# Substitutions in a minibinder designed against endoribonuclease YoeB

The target was endoribonuclease YoeB from Lachnospiraceae.

Target sequence: MRNLMWQSDAWQEYLEFQSNKTMLKRINLLLKDVMRNGYDASYGKVELLKGDFTGYASIRIDQKNRIIFEADESMVVVIQCGNHYKDH

Starting binder sequence: GPAALERAIEEVARRAVAVLRRLGLARGFDPESEPGRFILRRFAKRHNRAIYDDPDALRRFRERVAELLQ

Computed backbone of the complex, before any changes:
């Protein structure tokens, strides 16, 4: 199982879900799957990003929210955890 | 040579900063944090193996990214 690191902004986005138990449970399940399986995670729809974003992947939390991450054999780095728009 | 490596560091650093800005990561990005080092090391691996394989070049690459983000 890989270690998990958070880019600081992604951690702040994650903390915003603490009052939404259903969403928090889904995010935690998705993260656990990514820590185990990397890009082969199957609990959500993993999309490998392309072009200039090669090396990053997106996994859908719901219609509005995604996790963006990068992984190798030992580590997952979460770089976004929330909506794909910048407004709140 | 050394001059070619320095030019490569500049080119790859500018490309990394452009990508970080498009992902919305540039404002809070610390190249010397553990997540920042991970991201930039993998960026170097994808774009220029001479930077990736040389610890001093990789460090200078991170330093240049930090300068460009200021």
């Amino acid at each position: 199982m890989r270690n998990l690191m958070w880019q600081s902004d992604a951690w702040q986005e994650y903390l915003e879900f603490q009052s939404n138990k259903t969403m928090l449970k889904r995010i935690n399940l998705l993260l656990k799957d990514v820590m185990r399986n990397g890009y082969d995670a199957s609990y959500g729809k993993v999309e490998l990003l392309k072009g200039d974003f090669t090396g990053y992947a997106s996994i859908r939390i719901d219609q509005k929210n995604r996790i963006i991450f990068e992984a190798d054999e030992s580590m997952v780095v979460v770089i976004q955890c929330g909506n794909h728009y910048k407004d709140h | 040579g050394p001059a070619a490596l320095e030019r490569a560091i500049e080119e790859v650093a500018r490309r990394a900063v452009a990508v970080l800005r498009r992902l919305g990561l540039a404002r809070g990005f610390d190249p010397e944090s553990e997540p920042g080092r991970f991201i930039l090391r993998r960026f170097a691996k994808r774009h220029n193996r001479a930077i990736y394989d040389d610890p001093d070049a990789l460090r200078r690459f991170r330093e240049r990214v930090a300068e460009l983000l200021q």

All structures and outcomes described here were predicted computationally, and none was verified by experiment.

## F38K

The substitution F38K, in the binder's second helix, was computed to be strongly unfavorable. F38 had rested against target M5, E70, A71, D72, M75 and V77, whereas the lysine variant could not be placed reliably. A charged chain probably could not replace an aromatic ring among methionines and valine, despite the acidic residues nearby. The starting sequence remained the working design.

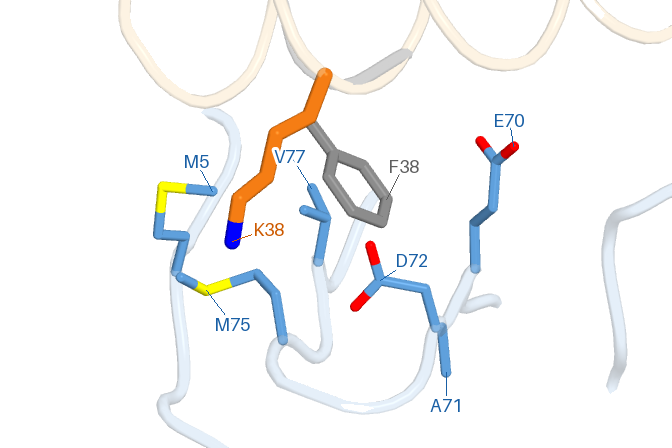
F38K laid onto the earlier pose near target M5, E70, M75 and V77, with the old side chain gray, the new one orange and target residues blue. Only one of the repeated predictions is pictured each time, with dashes for its possible hydrogen bonds; only those that persist from model to model count as bonds in the text.

## E34D and I39F

With E34D and I39F together in the second helix, the modelled interface deteriorated sharply. Binder E34 had only grazed target M5, while I39 had leaned on target V77. The variant had no well-defined binding mode. A rigid ring may have crowded position 39, but this pairing did not separate the two effects.

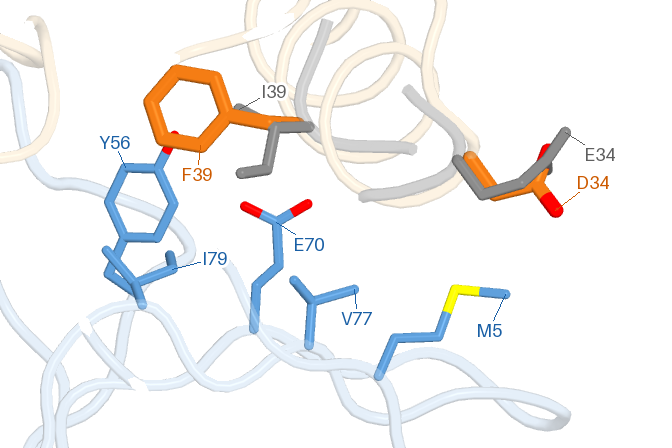
I39F and E34D with target M5, Y56, E70, V77 and I79.

## R42A

R42A left the modelled interface about as good as before and was not retained. From the second helix, the arginine had formed a salt bridge with target E70 and a hydrogen bond to the backbone of target A71; alanine scarcely reached E70. Binder R46, which also paired with E70, may have cushioned the loss, as may a new contact between binder L25 and target Q7.

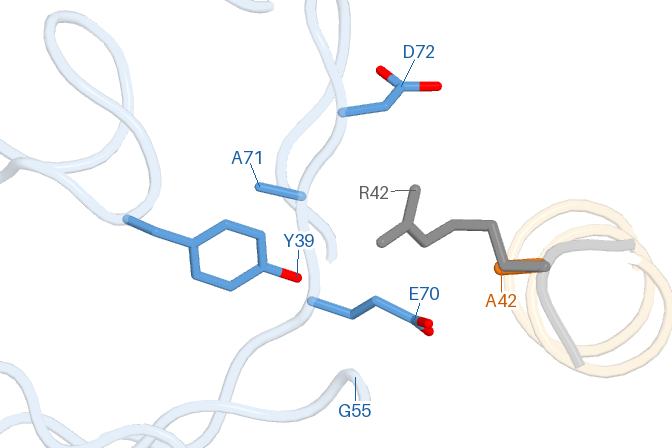
R42A with target E70, A71 and D72.

## I39V

The I39V variant underperformed the working design in silico. Isoleucine had contacted target V77, and with valine the binder's placement became uncertain. Valine is similarly hydrophobic and branched but one carbon smaller, suggesting that reach mattered here.

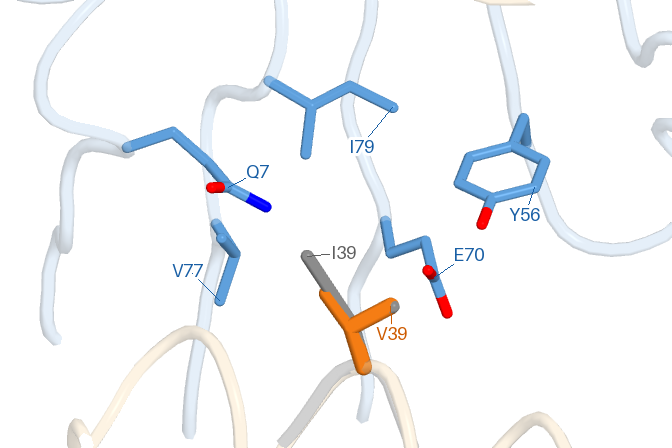
I39V with target Q7, Y56, V77 and I79.

## R15Q and I39E

A variant combining R15Q and I39E was predicted to bind more weakly, and no dependable pose emerged. Binder R15, in the first helix, had made no consistent target contact, whereas I39 had lain against target V77. A carboxylate beside that nonpolar residue was the likelier cause, although neither substitution was tested alone.

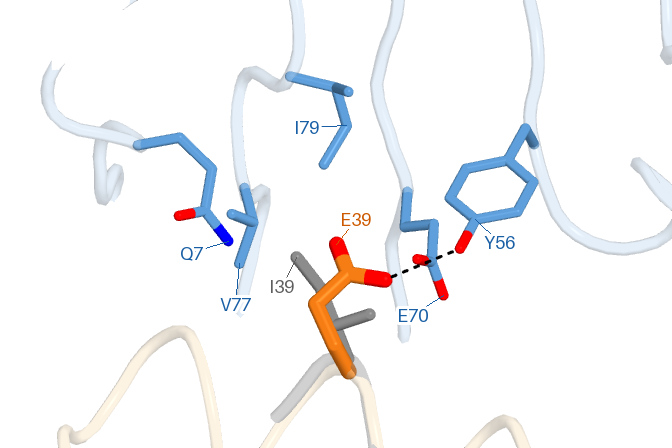
I39E with target Y56, E70, V77 and I79.

## P35R and F38R

Introducing P35R and F38R together made the modelled interface deteriorate severely. Binder P35, early in the second helix, had nestled against target M5 and W6, and F38 had covered the adjoining surface. With two arginines the complex was poorly defined, plausibly because both put charge on a largely nonpolar patch.

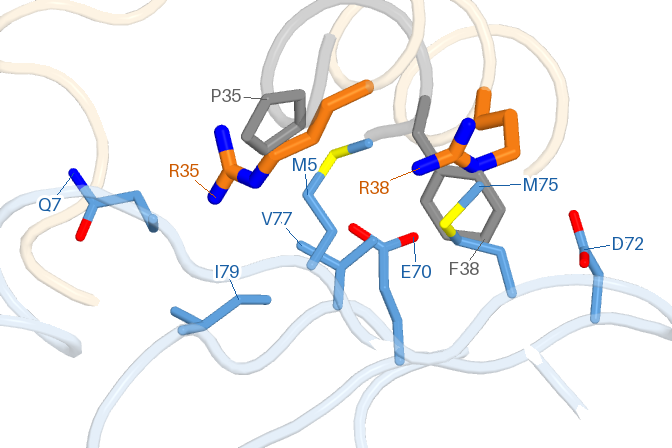
F38R and P35R with target M5, D72, M75 and V77.

## F38R

F38R alone was also computed to be highly unfavorable. The ring's broad contact around target M5, M75 and V77 gave way to an uncertain placement. As with lysine, the possibility of pairing with target E70 or D72 apparently did not repay the lost hydrophobic burial.

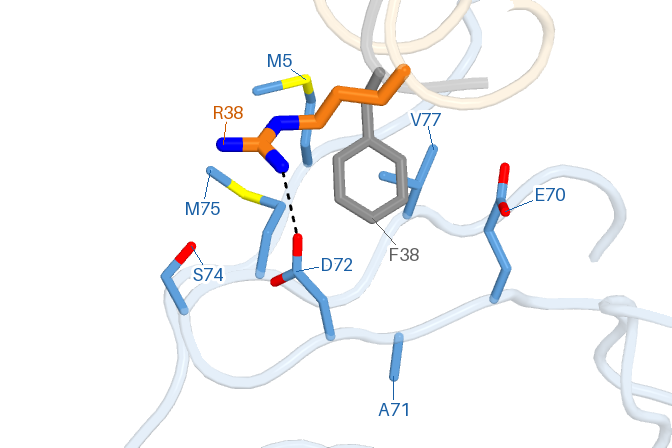
F38R with target M5, E70, D72, M75 and V77.

## P35N

The P35N variant was predicted to bind far more weakly. Proline had fitted against target M5 and W6, but asparagine yielded no trustworthy arrangement. Proline may have contributed both a compact contact surface and a well-ordered first helical turn, which asparagine would support less well.

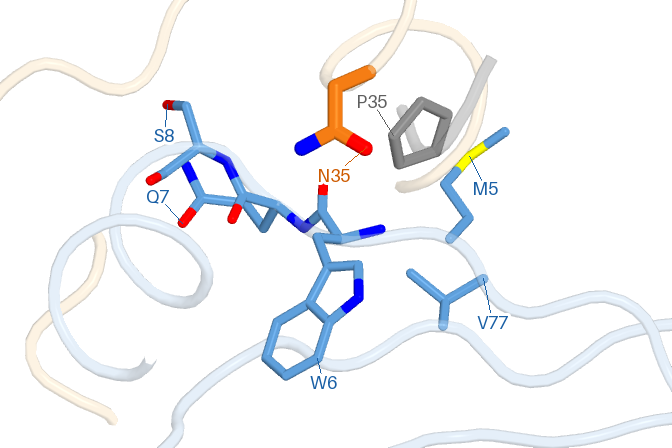
P35N with target M5, W6 and Q7.

## G28N and E34D

The modelled interface improved with G28N and E34D, and this variant became the working design. In the binder loop between the first two helices, G28 had only brushed target Q7 and S8. N28 made a backbone hydrogen bond with Q7 and both contacted and hydrogen-bonded to target D9. Binder D34, like the glutamate before it, hardly touched target M5. The contacts pointed to N28, though the two substitutions were not separated.

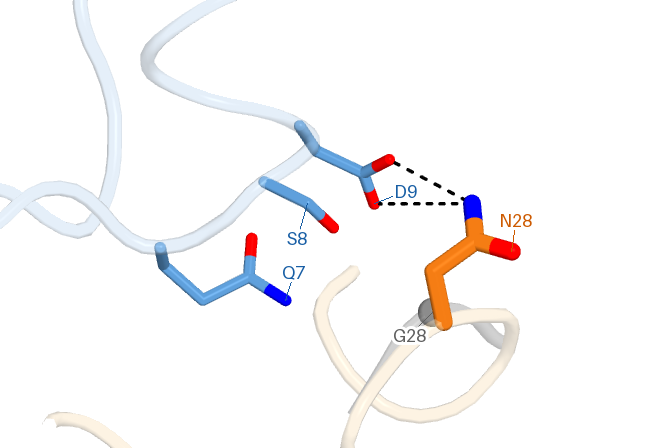
G28N with target Q7, S8 and D9.

## P35R

Against the updated working design, P35R underperformed by a wide margin in silico. The binder adopted a different pose, and proline's contacts with target M5 and W6 were lost. Arginine instead lay along target Q7, D9 and Q80, hydrogen-bonded to Q7, Q80 and the I79 backbone, and formed a salt bridge with target E13. These polar interactions apparently did not compensate for leaving the original arrangement.

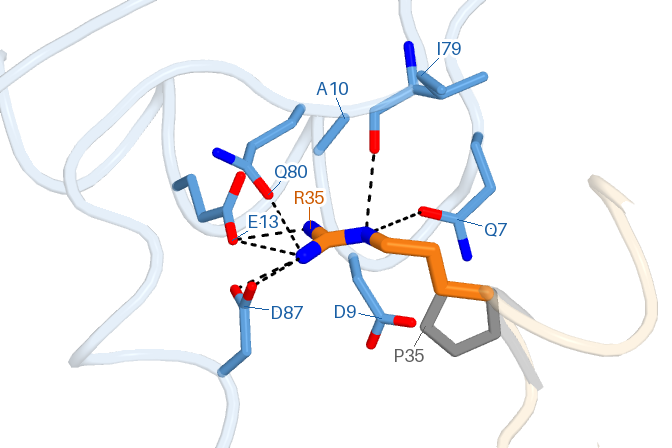
P35R with target Q7, D9, E13, I79 and Q80, the old binder laid onto the new pose.

## N28D

N28D was computed to be unfavorable. Aspartate still touched target D9, but the hydrogen bonds to target Q7 and D9 disappeared, and two negative charges now sat close together. Because asparagine and aspartate are nearly identical in shape, the result suggested that this loop position benefited from a neutral hydrogen-bond donor.

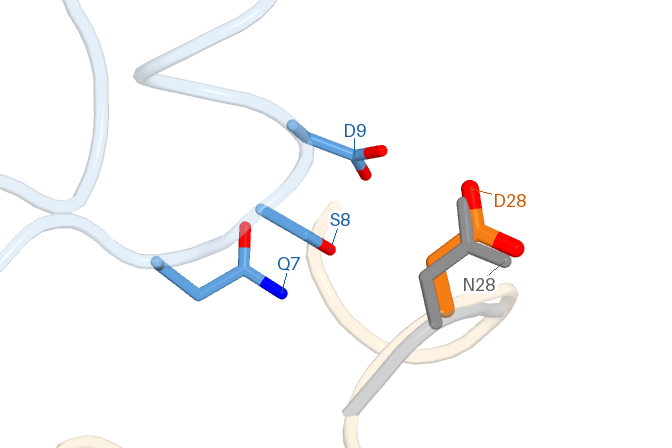
N28D with target Q7, S8 and D9.

## P35E

The P35E variant performed on a par with the working design in silico and was not adopted. Glutamate kept the contact with target M5 but not that with W6. Proline was therefore replaceable, perhaps because glutamate also suits the first turn of a helix and its methylene groups can rest against methionine.

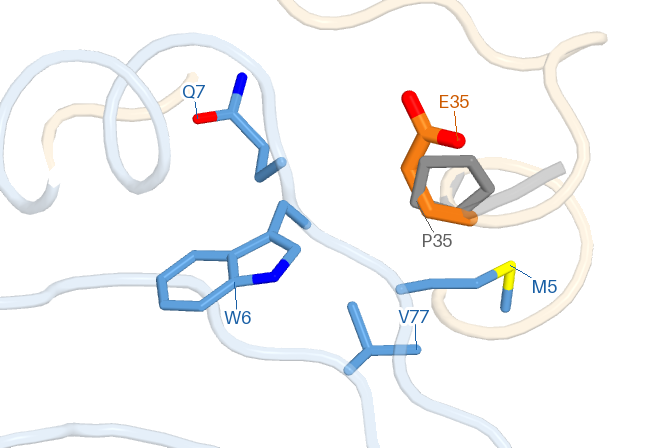
P35E with target M5, W6, Q7 and V77.

## L25I

With L25I in the loop, the binder was predicted to bind more tightly, and the substitution was carried forward. Isoleucine contacted target Q7 and I79 just as leucine had, while binder I39 gained a contact with I79. Moving the side-chain branch closer to the backbone may have let neighboring hydrophobic residues settle more snugly.

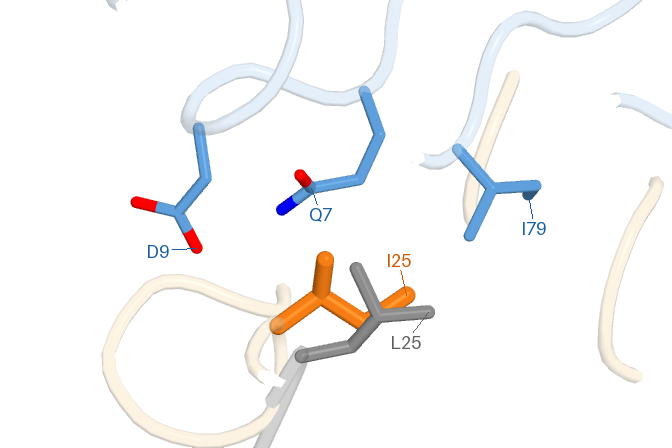
L25I with target Q7, D9 and I79.

## I39M

The I39M variant outperformed the working design in silico and replaced it. Methionine preserved the contacts with target V77 and I79 and extended to target Q7. Elsewhere, binder V19, F29 and P35 gained contacts with target Y56, Q7 and V77, respectively. A long, flexible, nonpolar chain seemed to suit this site, where earlier variants had offered a shorter, a more rigid or a charged one.

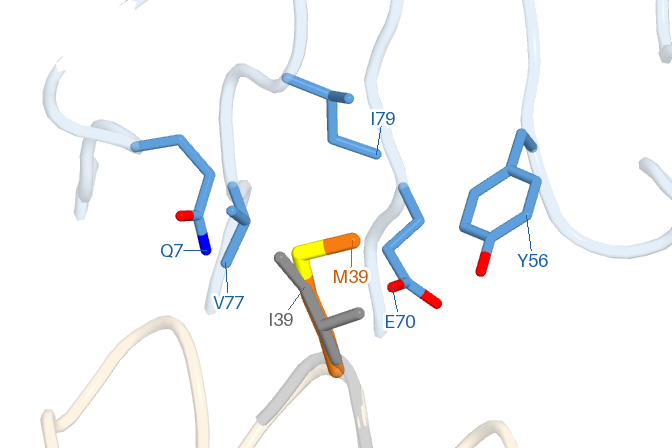
I39M with target Q7, Y56, V77 and I79.

## P35R revisited

When P35R was introduced into this working design, the modelled interface deteriorated greatly. Proline had been touching target M5, W6 and V77, and the arginine variant found no convincing pose. The intervening substitutions evidently had not made a large cationic residue acceptable at the start of the helix.

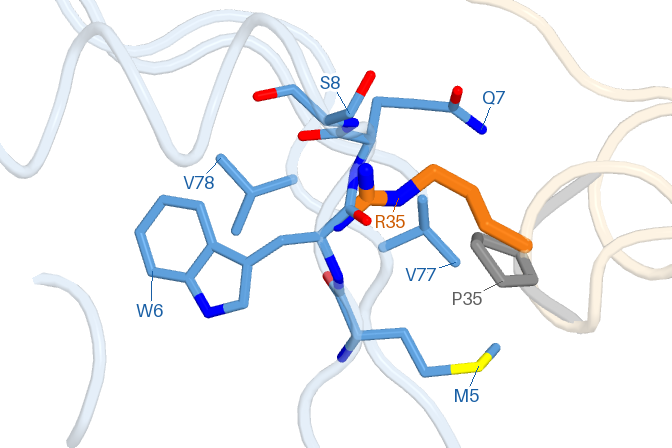
P35R laid onto the earlier pose near target M5, W6 and V77.

## G24M

G24M was computed to be roughly neutral and was not kept. The loop glycine had made only glancing contact with target D9 and Q80, and methionine merely skimmed those residues and target K86. The added hydrophobic chain seemingly found nothing to fill at this polar edge.

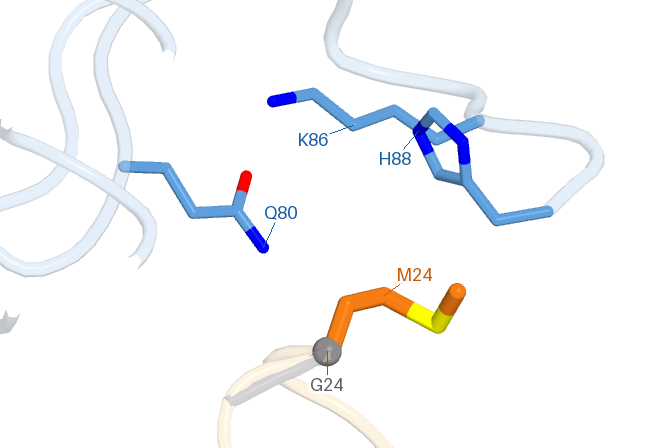
G24M with target Q80, K86 and H88.

## R22G

Predicted binding was essentially unchanged by R22G, so the working design kept its arginine. From the first helix, R22 had formed a salt bridge with target D52 and rested on target F53, whereas glycine only fringed target F53 and K86. The contacts did not explain why this loss cost so little, although exposed salt bridges often contribute modestly.

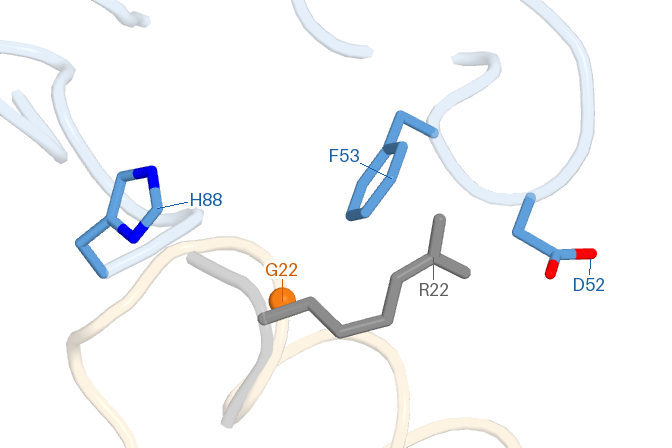
R22G with target D52, F53 and H88.

## G36E

The G36E variant underperformed badly in silico. Both glycine and glutamate made only marginal contact with target Q7, but binder F29 lost its contact with Q7, and binder P35 lost its contact with target V77. The effect was probably indirect, with the larger, charged residue disturbing the fit of the loop and second helix.

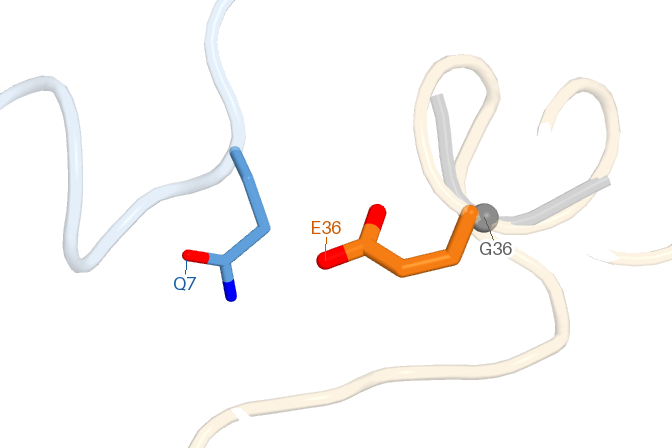
G36E with target Q7.

## The resulting design and what the predictions favored

The best design carried L25I, G28N, E34D and I39M. It far outperformed the starting design in silico, and its interface was predicted with confidence.

Final binder sequence: GPAALERAIEEVARRAVAVLRRLGIARNFDPESDPGRFMLRRFAKRHNRAIYDDPDALRRFRERVAELLQ

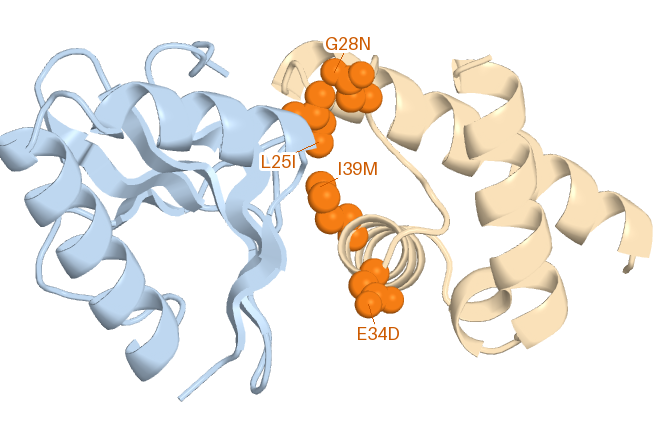
The whole final complex, with the target pale blue, the binder pale orange and side chains that differ from the start as orange spheres.

The predictions favored a binder that covered the target's strand residues M5, W6, M75, V77 and I79 with well-fitted nonpolar side chains. On the binder, this meant an aromatic ring at 38, a flexible methionine at 39, isoleucine at 25 and proline at 35, where glutamate was also tolerated. In the loop, a neutral hydrogen-bond donor at 28 suited target D9, and F29 rested against target Q7.

Binder V19 and L23 covered target F53 and Y56, and binder R46 bonded to target T54, Y56 and E70, but these positions were not varied. The salt bridges from binder R22 and R42 were individually dispensable, and methionine at 24 added nothing evident.

The predictions disfavored positive charge at binder position 38, arginine or asparagine at 35, aspartate at 28 and glutamate in place of G36. At 39 they disfavored valine and, less certainly because each came with a second substitution, phenylalanine and glutamate.